Interviewer: The target is an ANTAR domain-containing protein from Actinomycetes.

Target sequence: MSSLRVAQILASVAGDVSATTTLPQRLVDACADALPVSGAGIALMTDAGPAGTVAVTDRVASLMEDLQFTLGEGPCVDSSLWGRPVLEPDLATTGPARWPGFSAGALEAGIGAVFALPLRVGGIRLGVLDLYRDQPGALTSLELTEALAHADAATAILLHLQARTPANGAGAGLIPVVEDHATVHQATGIVSVHADVTLTEALGLLRARAFAADRPIVALAHDVVAGLVHFTNGGGEIDNG

Starting binder: SDDEIAELIELILILLLIEVMEILEKRIKAISSDSSTDDDDDEDKSEKKSKIDKTLLKIMIKLLKKIRKIMKQ

Predicted starting complex, target first:
């Protein structure tokens, strides 16, 4: 029965003739319409952690994903690590103990509940479907079943995009997300040289600066690569206009 | 619309292939459990399972690429 529902979801989003939206975008929009949630997002995951955001319904969903990518912490990260849904129906009450950095940013943005559903094939992590509500409240059993059907549809969509990758490139069907990951690696290399630290330390500096500045790490990485932000010994930021 | 039909067929095929992969993974895990009672093997079994899953996923992706080429003709 869940396989039939997943096929129905795929048929509805694949049949949309709108030329301006991608399959992942149509899925998160459909998911948010089908469930009593305020928004949704799809994040890519690798063995090294979050790799970037594939689609989001709105600005708050985008912030939810960016926080987890920047911090390397949150319901999305835990869901991917454990391969199980992570359900936080009352973020203000129990979230700070679980994810101190994520919860602080998410609560400030008006998020009251978060539900992270893994996108995986067997033991292979592809990503996470993140749902949020602006009010506390659990998903019912039926609502969770519907959310899991949307997660399975999202998994099929990610594999579909991966299958469009040319033989010489991994992840080309998800090129925007792969390019963002590459930009963070480029910025890390630049920071390592300029701050005279290891690559691991440089990534830590980049994450710490992004968190302190309340910026997505990808945005900071673009500025570093563009020469607009520098890291020196002592961690100072220098803008180059 | 031919591109839309091909897209839907590929998505449905992917659902079927995911189901097959999960069945194969469970079968391999069951065989490994029957032959081992050593507690110190858990990490080795997890690594074997992950390698098998990665191999199966690569085969699935290659098959999907080939099917897509046939469908475009």
């Amino acid at each position: 029965m869940s396989s039939l529902r997943v096929a129905q979801i795929l048929a509805s989003v694949a049949g949309d003739v709108s030329a301006t939206t991608t399959l992942p975008q149509r899925l998160v929009d459909a998911c948010a319409d089908a469930l009593p949630v305020s928004g949704a997002g799809i994040a890519l995951m690798t063995d090294a952690g979050p790799a970037g955001t594939v689609a989001v319904t709105d600005r708050v969903a985008s912030l939810m994903e960016d926080l987890q990518f920047t911090l390397g912490e949150g319901p999305c990260v835990d869901s991917s690590l454990w391969g199980r849904p992570v359900l936080e129906p009352d973020l203000a009450t129990t979230g700070p103990a679980r994810w101190p950095g994520f919860s602080a940013g998410a609560l400030e943005a008006g998020i009251g509940a978060v539900f992270a559903l893994p996108l995986r094939v067997g033991g292979i992590r592809l990503g996470v479907l993140d749902l949020y509500r602006d009010q506390p409240g659990a998903l019912t059993s039926l609502e969770l079943t519907e959310a899991l059907a949307h997660a399975d549809a999202a998994t099929a969509i990610l594999l579909h995009l991966q299958a469009r990758t040319p033989a010489n490139g991994a992840g080309a069907g998800l090129i925007p997300v792969v390019e963002d990951h590459a930009t963070v690696h480029q910025a890390t290399g630049i920071v390592s040289v300029h701050a005279d630290v290891t690559l691991t330390e440089a990534l830590g500096l980049l994450r710490a600066r992004a968190f302190a500045a309340d910026r997505p790490i990808v945005a900071l990485a673009h500025d570093v690569v563009a020469g607009l932000v520098h890291f020196t010994n002592g961690g100072g930021e220098i803008d180059n206009g | 619309s031919d591109d839309e039909i091909a897209e839907l067929i590929e998505l449905i095929l992917i659902l079927l292939l995911i189901e097959v992969m999960e069945i194969l993974e469970k079968r391999i895990k069951a065989i490994s459990s029957d032959s081992s009672t050593d507690d110190d093997d858990d990490e080795d079994k997890s690594e074997k399972k992950s390698k098998i899953d990665k191999t199966l996923l690569k085969i699935m992706i290659k098959l999907l690429k080939k099917i897509r080429k046939i469908m475009k003709q």

Designer: All structures and binding outcomes here are computed predictions, not measurements.

Interviewer: What do L11K and S50I do to the binder?

Designer: Leu11, in its first helix, nestles against target Leu10, Ala156, Ile157 and His160, while Ser50, in its second, grazes target Ile124. Predicted binding is weaker, so the starting binder remains the parent sequence. No reliable complex emerges. Burying a charge among mostly nonpolar residues is a likely cause, though S50I may contribute.

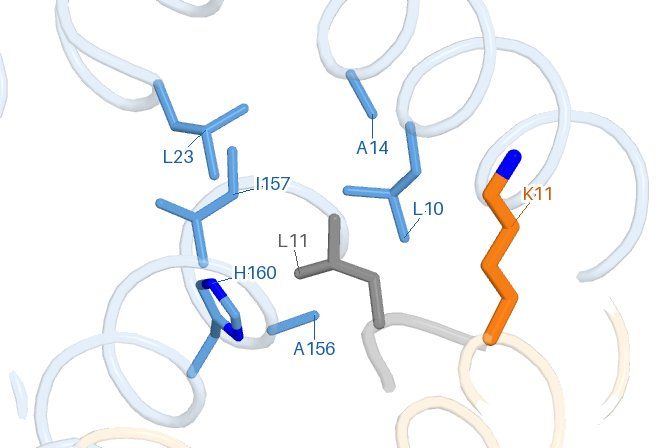
L11K overlaid on the parent's pose near target Leu10, Ile157 and His160, with the old side chain gray, the new one orange and target residues blue. Each close-up shows one of several predicted models, with close polar atoms joined by dashes; the discussion ignores those that don't recur across predictions.

Interviewer: How about I14L with L57V?

Designer: Binder Ile14 meets target Ala156, Leu159 and His160, and Leu57, in the second helix, rests on target Ile124. This design is predicted to bind more weakly, and its placement is uncertain. Both mutations keep nonpolar character, which suggests that shape or reach matters at one or both sites.

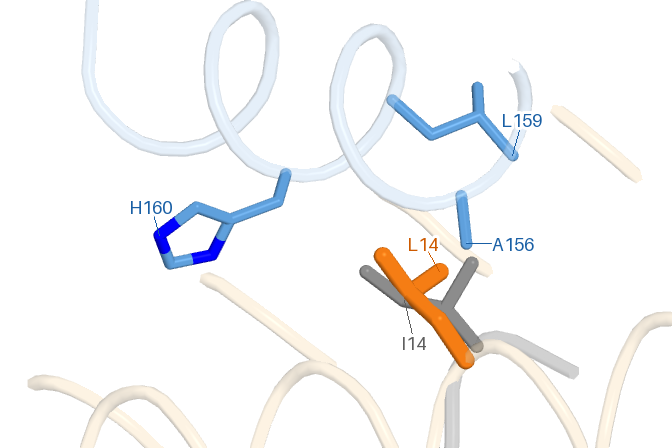
I14L beside target Ala156, Leu159 and His160.

Interviewer: And E4D with E25W?

Designer: Binder Glu4 brushes target Val17, while Glu25 lies against a target loop, touching Gly122 and hydrogen bonding to the Gly123 backbone. Predicted binding is about the same, and the parent sequence stays. Asp4 remains peripheral, Trp25 covers both glycines, and binder Glu22 gains a hydrogen bond to the Gly122 backbone, perhaps offsetting the lost one.

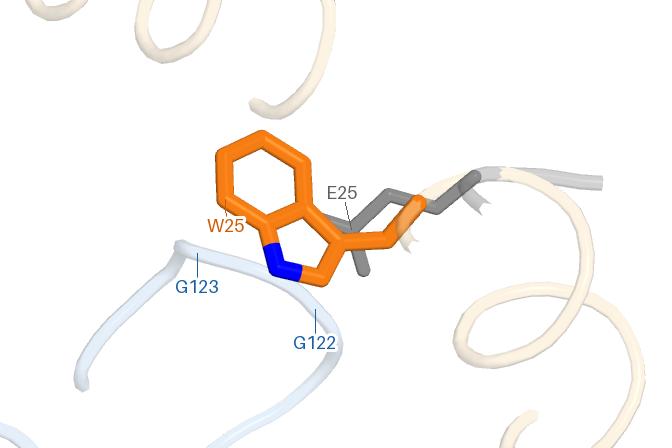
E25W beside target Gly122 and Gly123.

Interviewer: What happens with I18A and S50V?

Designer: Ile18, in the first helix, bridges target Val121 and Leu159, and binder Ser50 skims target Ile124. The result is expected to be a weaker binder, with no dependable bound arrangement. Alanine plausibly leaves a hydrophobic gap, but the effect of S50V cannot be separated out.

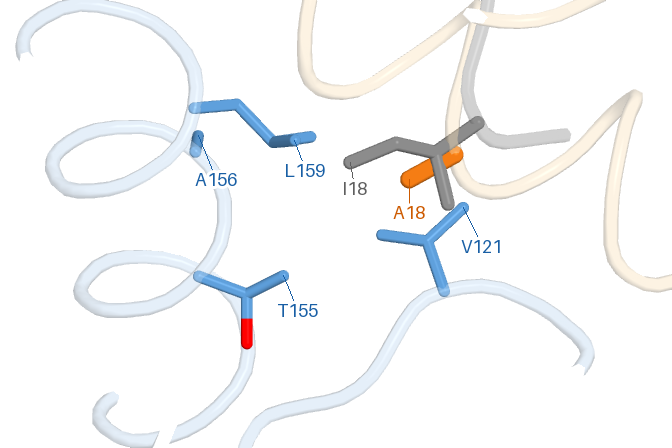
I18A among target Val121, Thr155, Ala156 and Leu159.

Interviewer: What about M21F and R27I?

Designer: Both are in the first helix, where Met21 touches target Val121 and Arg27 has no lasting target contact. The design is predicted to bind more tightly and becomes the parent sequence. Phe21 spans target Val121 and Gly122, binder Glu4 picks up target Gly15, and Ile27 stays off the interface. A flat ring may suit the exposed backbone at glycine, although neither mutation is tested alone.

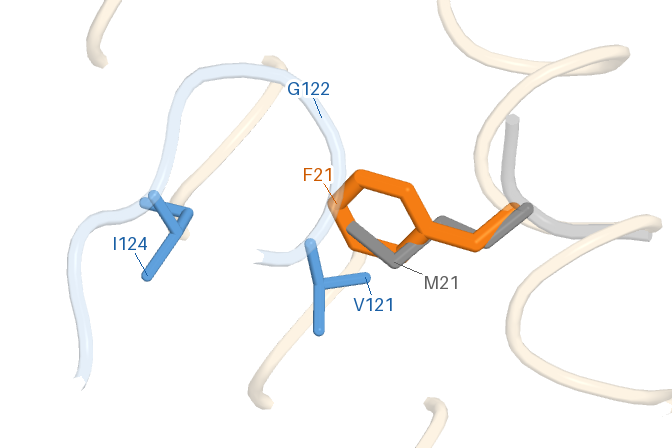
M21F near target Val121, Gly122 and Ile124.

Interviewer: How does E4D fare alongside F21H?

Designer: Binder Glu4 now touches target Gly15, and Phe21 covers target Val121 and Gly122. Predicted binding is weaker. Asp4 only skims the target, His21 keeps just Val121, and binder Lys65 loses a hydrogen bond to the target Thr165 backbone. Since E4D appears in an earlier neutral pair, the smaller, more polar histidine is the likelier cause.

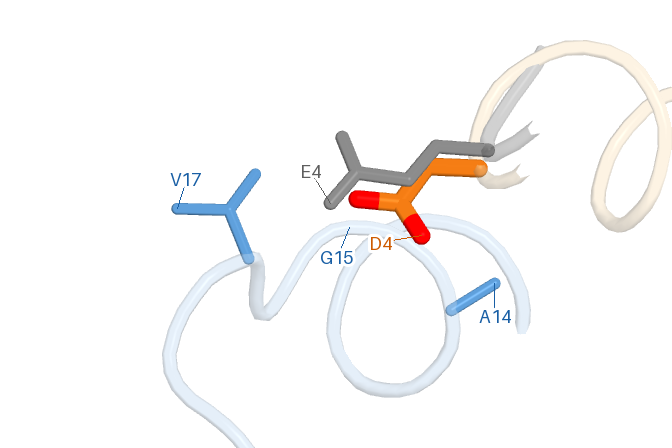
E4D near target Ala14, Gly15 and Val17.

Interviewer: And E22T with L64V?

Designer: Binder Glu22 grazes target Gly122, and Leu64, in the second helix, sits on target Ala163. There is little change in predicted binding, so neither is kept. Both replacements preserve those contacts, suggesting that smaller side chains suffice, although the Phe21 contact with target Gly122 and the Lys65 bond to target Thr165 disappear.

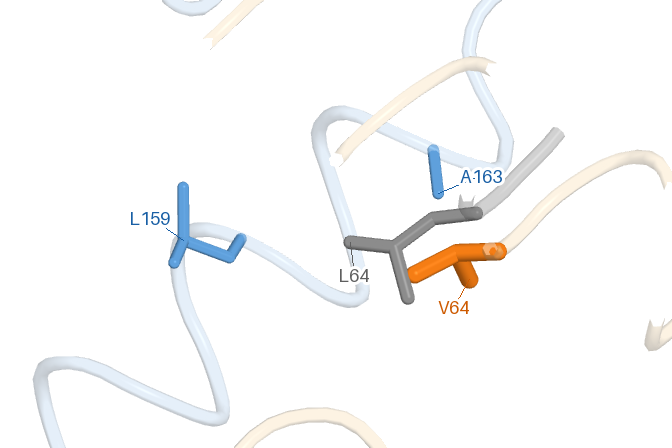
L64V beside target Leu159 and Ala163.

Interviewer: What comes of E10L and E25L?

Designer: Binder Glu10 touches and hydrogen bonds to target His160, while Glu25 bonds to the target's glycine loop. The design is predicted to bind about as tightly as the parent sequence, which stays. Leu10 still touches His160, and Leu25 hardly reaches the loop. Binder Glu7 and Glu22 gain hydrogen bonds to target His160 and Gly122 respectively, so neighbors may compensate.

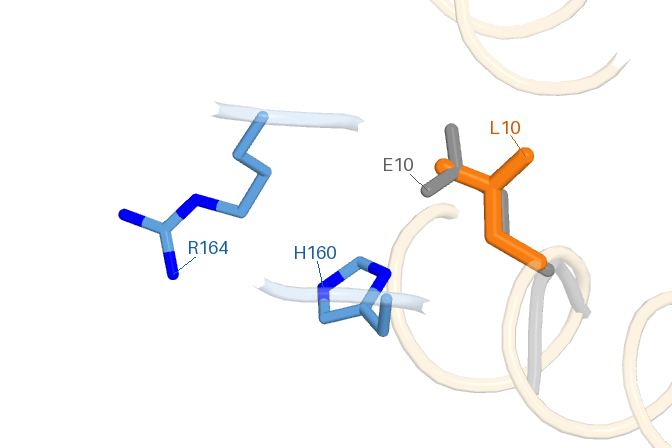
E10L near target His160 and Arg164.

Interviewer: How about E22Q with M60W?

Designer: Binder Glu22 lightly touches target Gly122, and Met60, in the second helix, just reaches target Val121 and Leu159. Predicted binding is far weaker, with no convincing complex. Position 22 accepts threonine in a neutral pair, so I suspect that tryptophan crowds the interface.

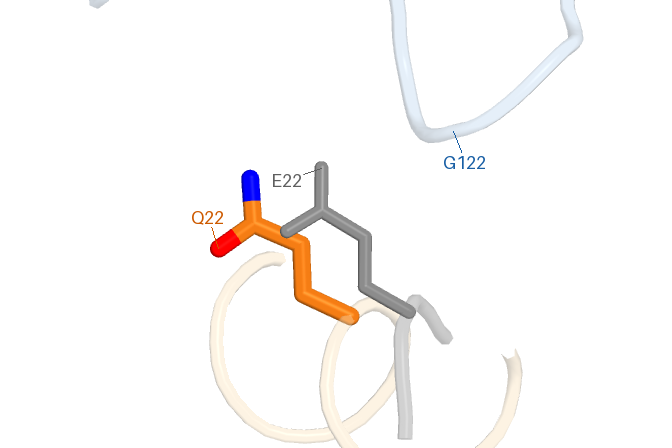
E22Q beside target Gly122.

Interviewer: What do I12K and E19Q do?

Designer: In the first helix, Ile12 rests on target Ala7 and Glu19 hydrogen bonds to target Ser3. This is expected to be a much weaker binder, and it cannot be placed reliably. Lysine may suit the nonpolar contact poorly, or the Ser3 bond may suffer.

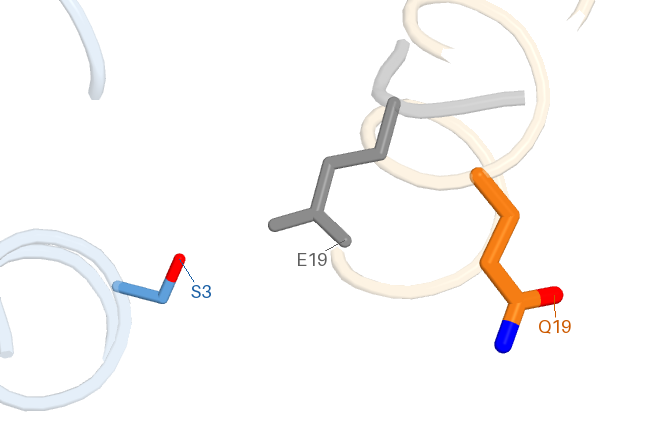
E19Q overlaid on the parent's pose beside target Ser3.

Interviewer: And E7W with E25Y?

Designer: Binder Glu7 lies against target Leu23, and Glu25 against target Gly122 and Gly123. The design is predicted to bind far more weakly. Without a trustworthy structure the cause is uncertain, but position 25 has already accommodated an aromatic ring, which points toward excess bulk at position 7.

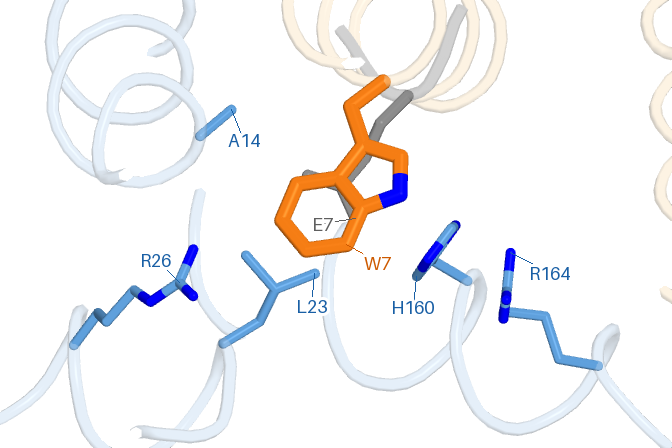
E7W near target Ala14, Leu23, Arg26 and His160.

Interviewer: What if E25Y comes with D53S?

Designer: Binder Glu25 bonds to the target Gly123 backbone, and Asp53, in the second helix, touches target Ile124. Predicted binding is weaker. Tyr25 touches Gly122 without that bond, while Ser53 bonds to Gly123. Further off, binder Leu8 loses target Leu10 and binder Ile18 loses target Val121, so gains at the loop may come at the expense of hydrophobic packing.

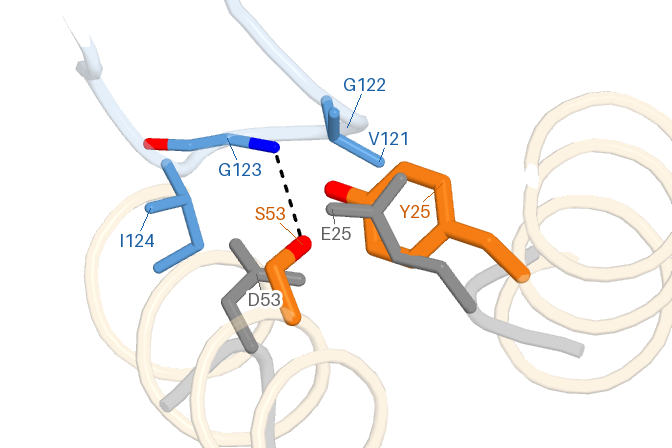
D53S and E25Y around target Val121, Gly122, Gly123 and Ile124.

Interviewer: What about E4Q and L11A?

Designer: Binder Glu4 meets target Gly15, and Leu11 fits against target Leu10, Ile157 and His160. Here predicted binding is much weaker, and no clear docking emerges. Alanine probably leaves that hydrophobic site underfilled, though E4Q could play a part.

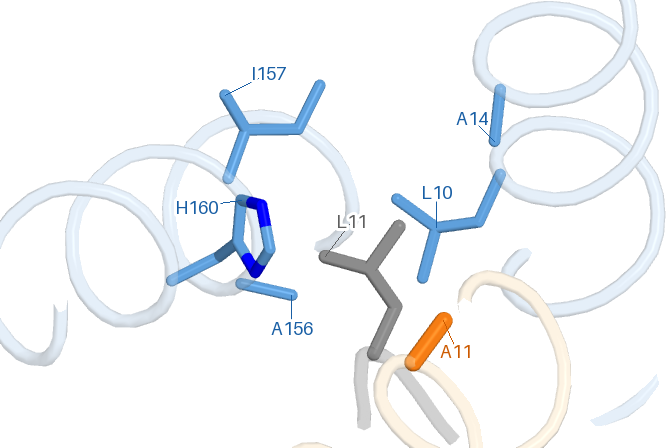
L11A among target Leu10, Ala156, Ile157 and His160.

Interviewer: How do E22N and L57Y fare?

Designer: Binder Glu22 brushes target Gly122, and Leu57 contacts target Ile124. This is expected to be a stronger binder, and both mutations enter the parent sequence. Asn22 stays marginal, while Tyr57 reaches target Ile124, Leu126 and Leu159. Its broader coverage of that nonpolar patch plausibly outweighs lost contacts with target Gly15 and Gly122, and fits the setback with the shorter valine.

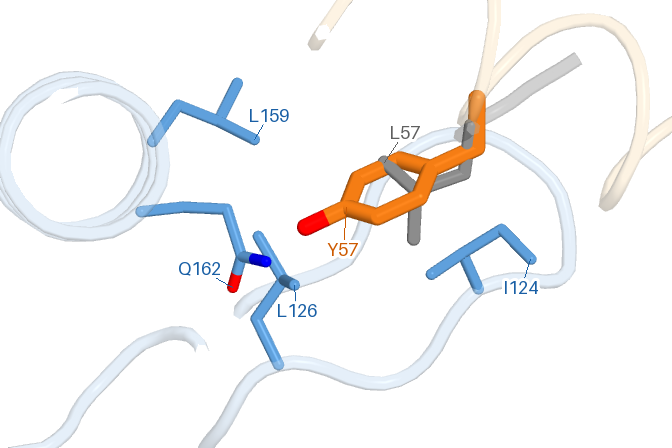
L57Y among target Ile124, Leu126, Leu159 and Gln162.

Interviewer: And E7L with L11Y?

Designer: Binder Glu7 touches target Leu23, and Leu11 touches target Leu10, Ile157 and His160. The design is predicted to bind more weakly. Leu7 shifts to target Ala14. Tyr11 keeps the same partners, but binder Leu8 loses target Ala14, and binder Ile12 and Leu15 lose target Ala7. The larger ring may wedge the helix away.

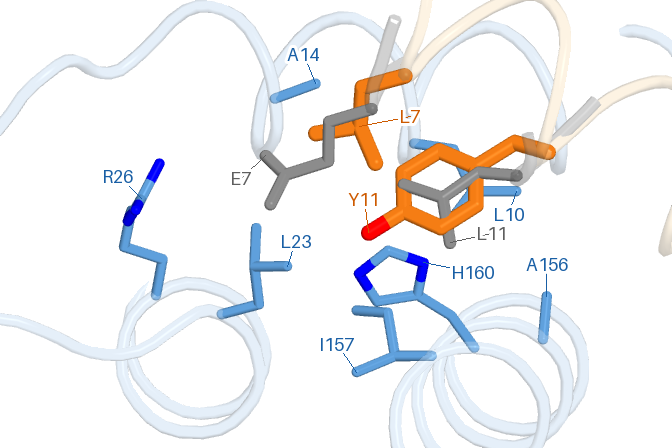
L11Y and E7L near target Leu10, Ala14, Leu23, Ile157 and His160.

Interviewer: What happens with E7Q and R68W?

Designer: Binder Glu7 rests on target Leu23, while Arg68, late in the second helix, lies against the similarly charged target Arg164. Predicted binding is essentially unchanged, so the parent sequence stays. Gln7 and Trp68 keep those partners. The repulsion may cost little, since removing it brings no evident benefit in this pair.

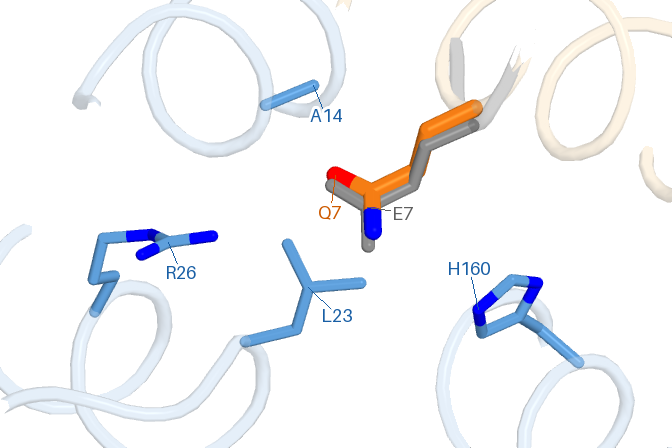
E7Q near target Ala14, Leu23, Arg26 and His160.

Interviewer: How about E25S and K65R?

Designer: Binder Glu25 now only skims the target's glycine loop. Lys65, in the second helix, touches target Ala163 and bonds to the Thr165 backbone. Predicted binding is stronger, and both mutations are kept. Ser25 makes no lasting contact, while Arg65 bonds to the backbones of target Gln162 and Thr165 and touches Ala163 and Ala167. Binder Lys54 also gains target Ile124. Arginine's ability to donate several hydrogen bonds may explain the gain, though its effect is not isolated.

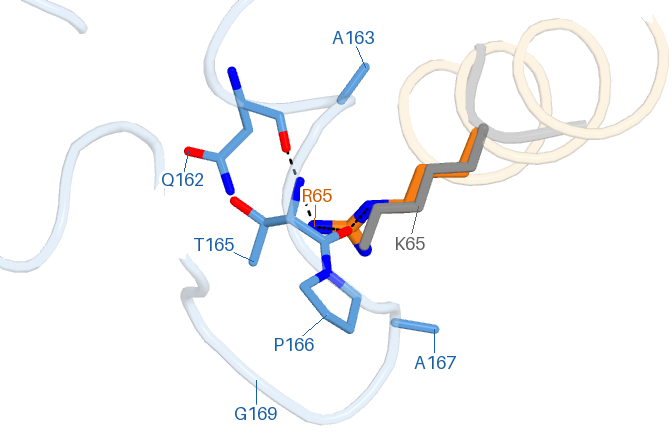
K65R near target Gln162, Ala163, Thr165 and Ala167.

Interviewer: Which design is best overall?

Designer: That one, carrying M21F, E22N, E25S, R27I, L57Y and K65R. It is predicted to bind far more tightly than the starting binder, with a confidently modelled interface.

Final binder: SDDEIAELIELILILLLIEVFNILSKIIKAISSDSSTDDDDDEDKSEKKSKIDKTLYKIMIKLLRKIRKIMKQ

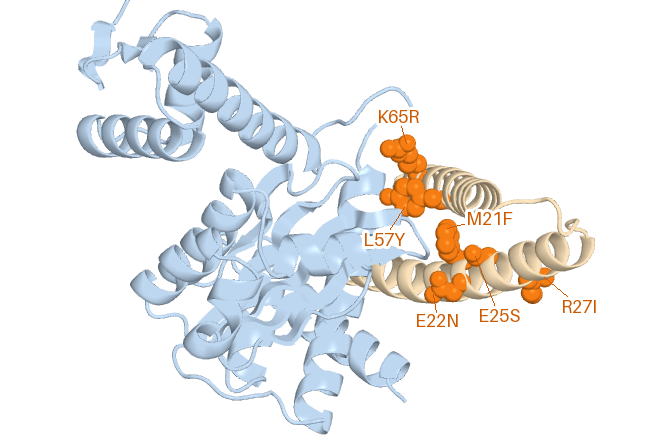
The whole final complex, with the target pale blue, the binder pale orange and the mutated side chains as orange spheres.

Interviewer: What does this target want from a binder?

Designer: The predictions favor a nonpolar face on the first helix, with binder Leu8, Leu11, Ile12, Ile14, Leu15 and Ile18 against the target helices bearing Ala7, Leu10, Leu159 and His160. Leucine appears to fit position 11 better than lysine, alanine or tyrosine. Around that core, they favor phenylalanine at 21 on target Val121, tyrosine at 57 across target Ile124, Leu126 and Leu159, and arginine at 65 for backbone hydrogen bonds. Binder positions 10, 22, 25, 64 and 68 look more forgiving.

They disfavor positive charge at 11 or 12, smaller side chains at 18 or 57, histidine at 21, and tryptophan at 7 or 60. Because every design changes two residues, each of these preferences remains an inference.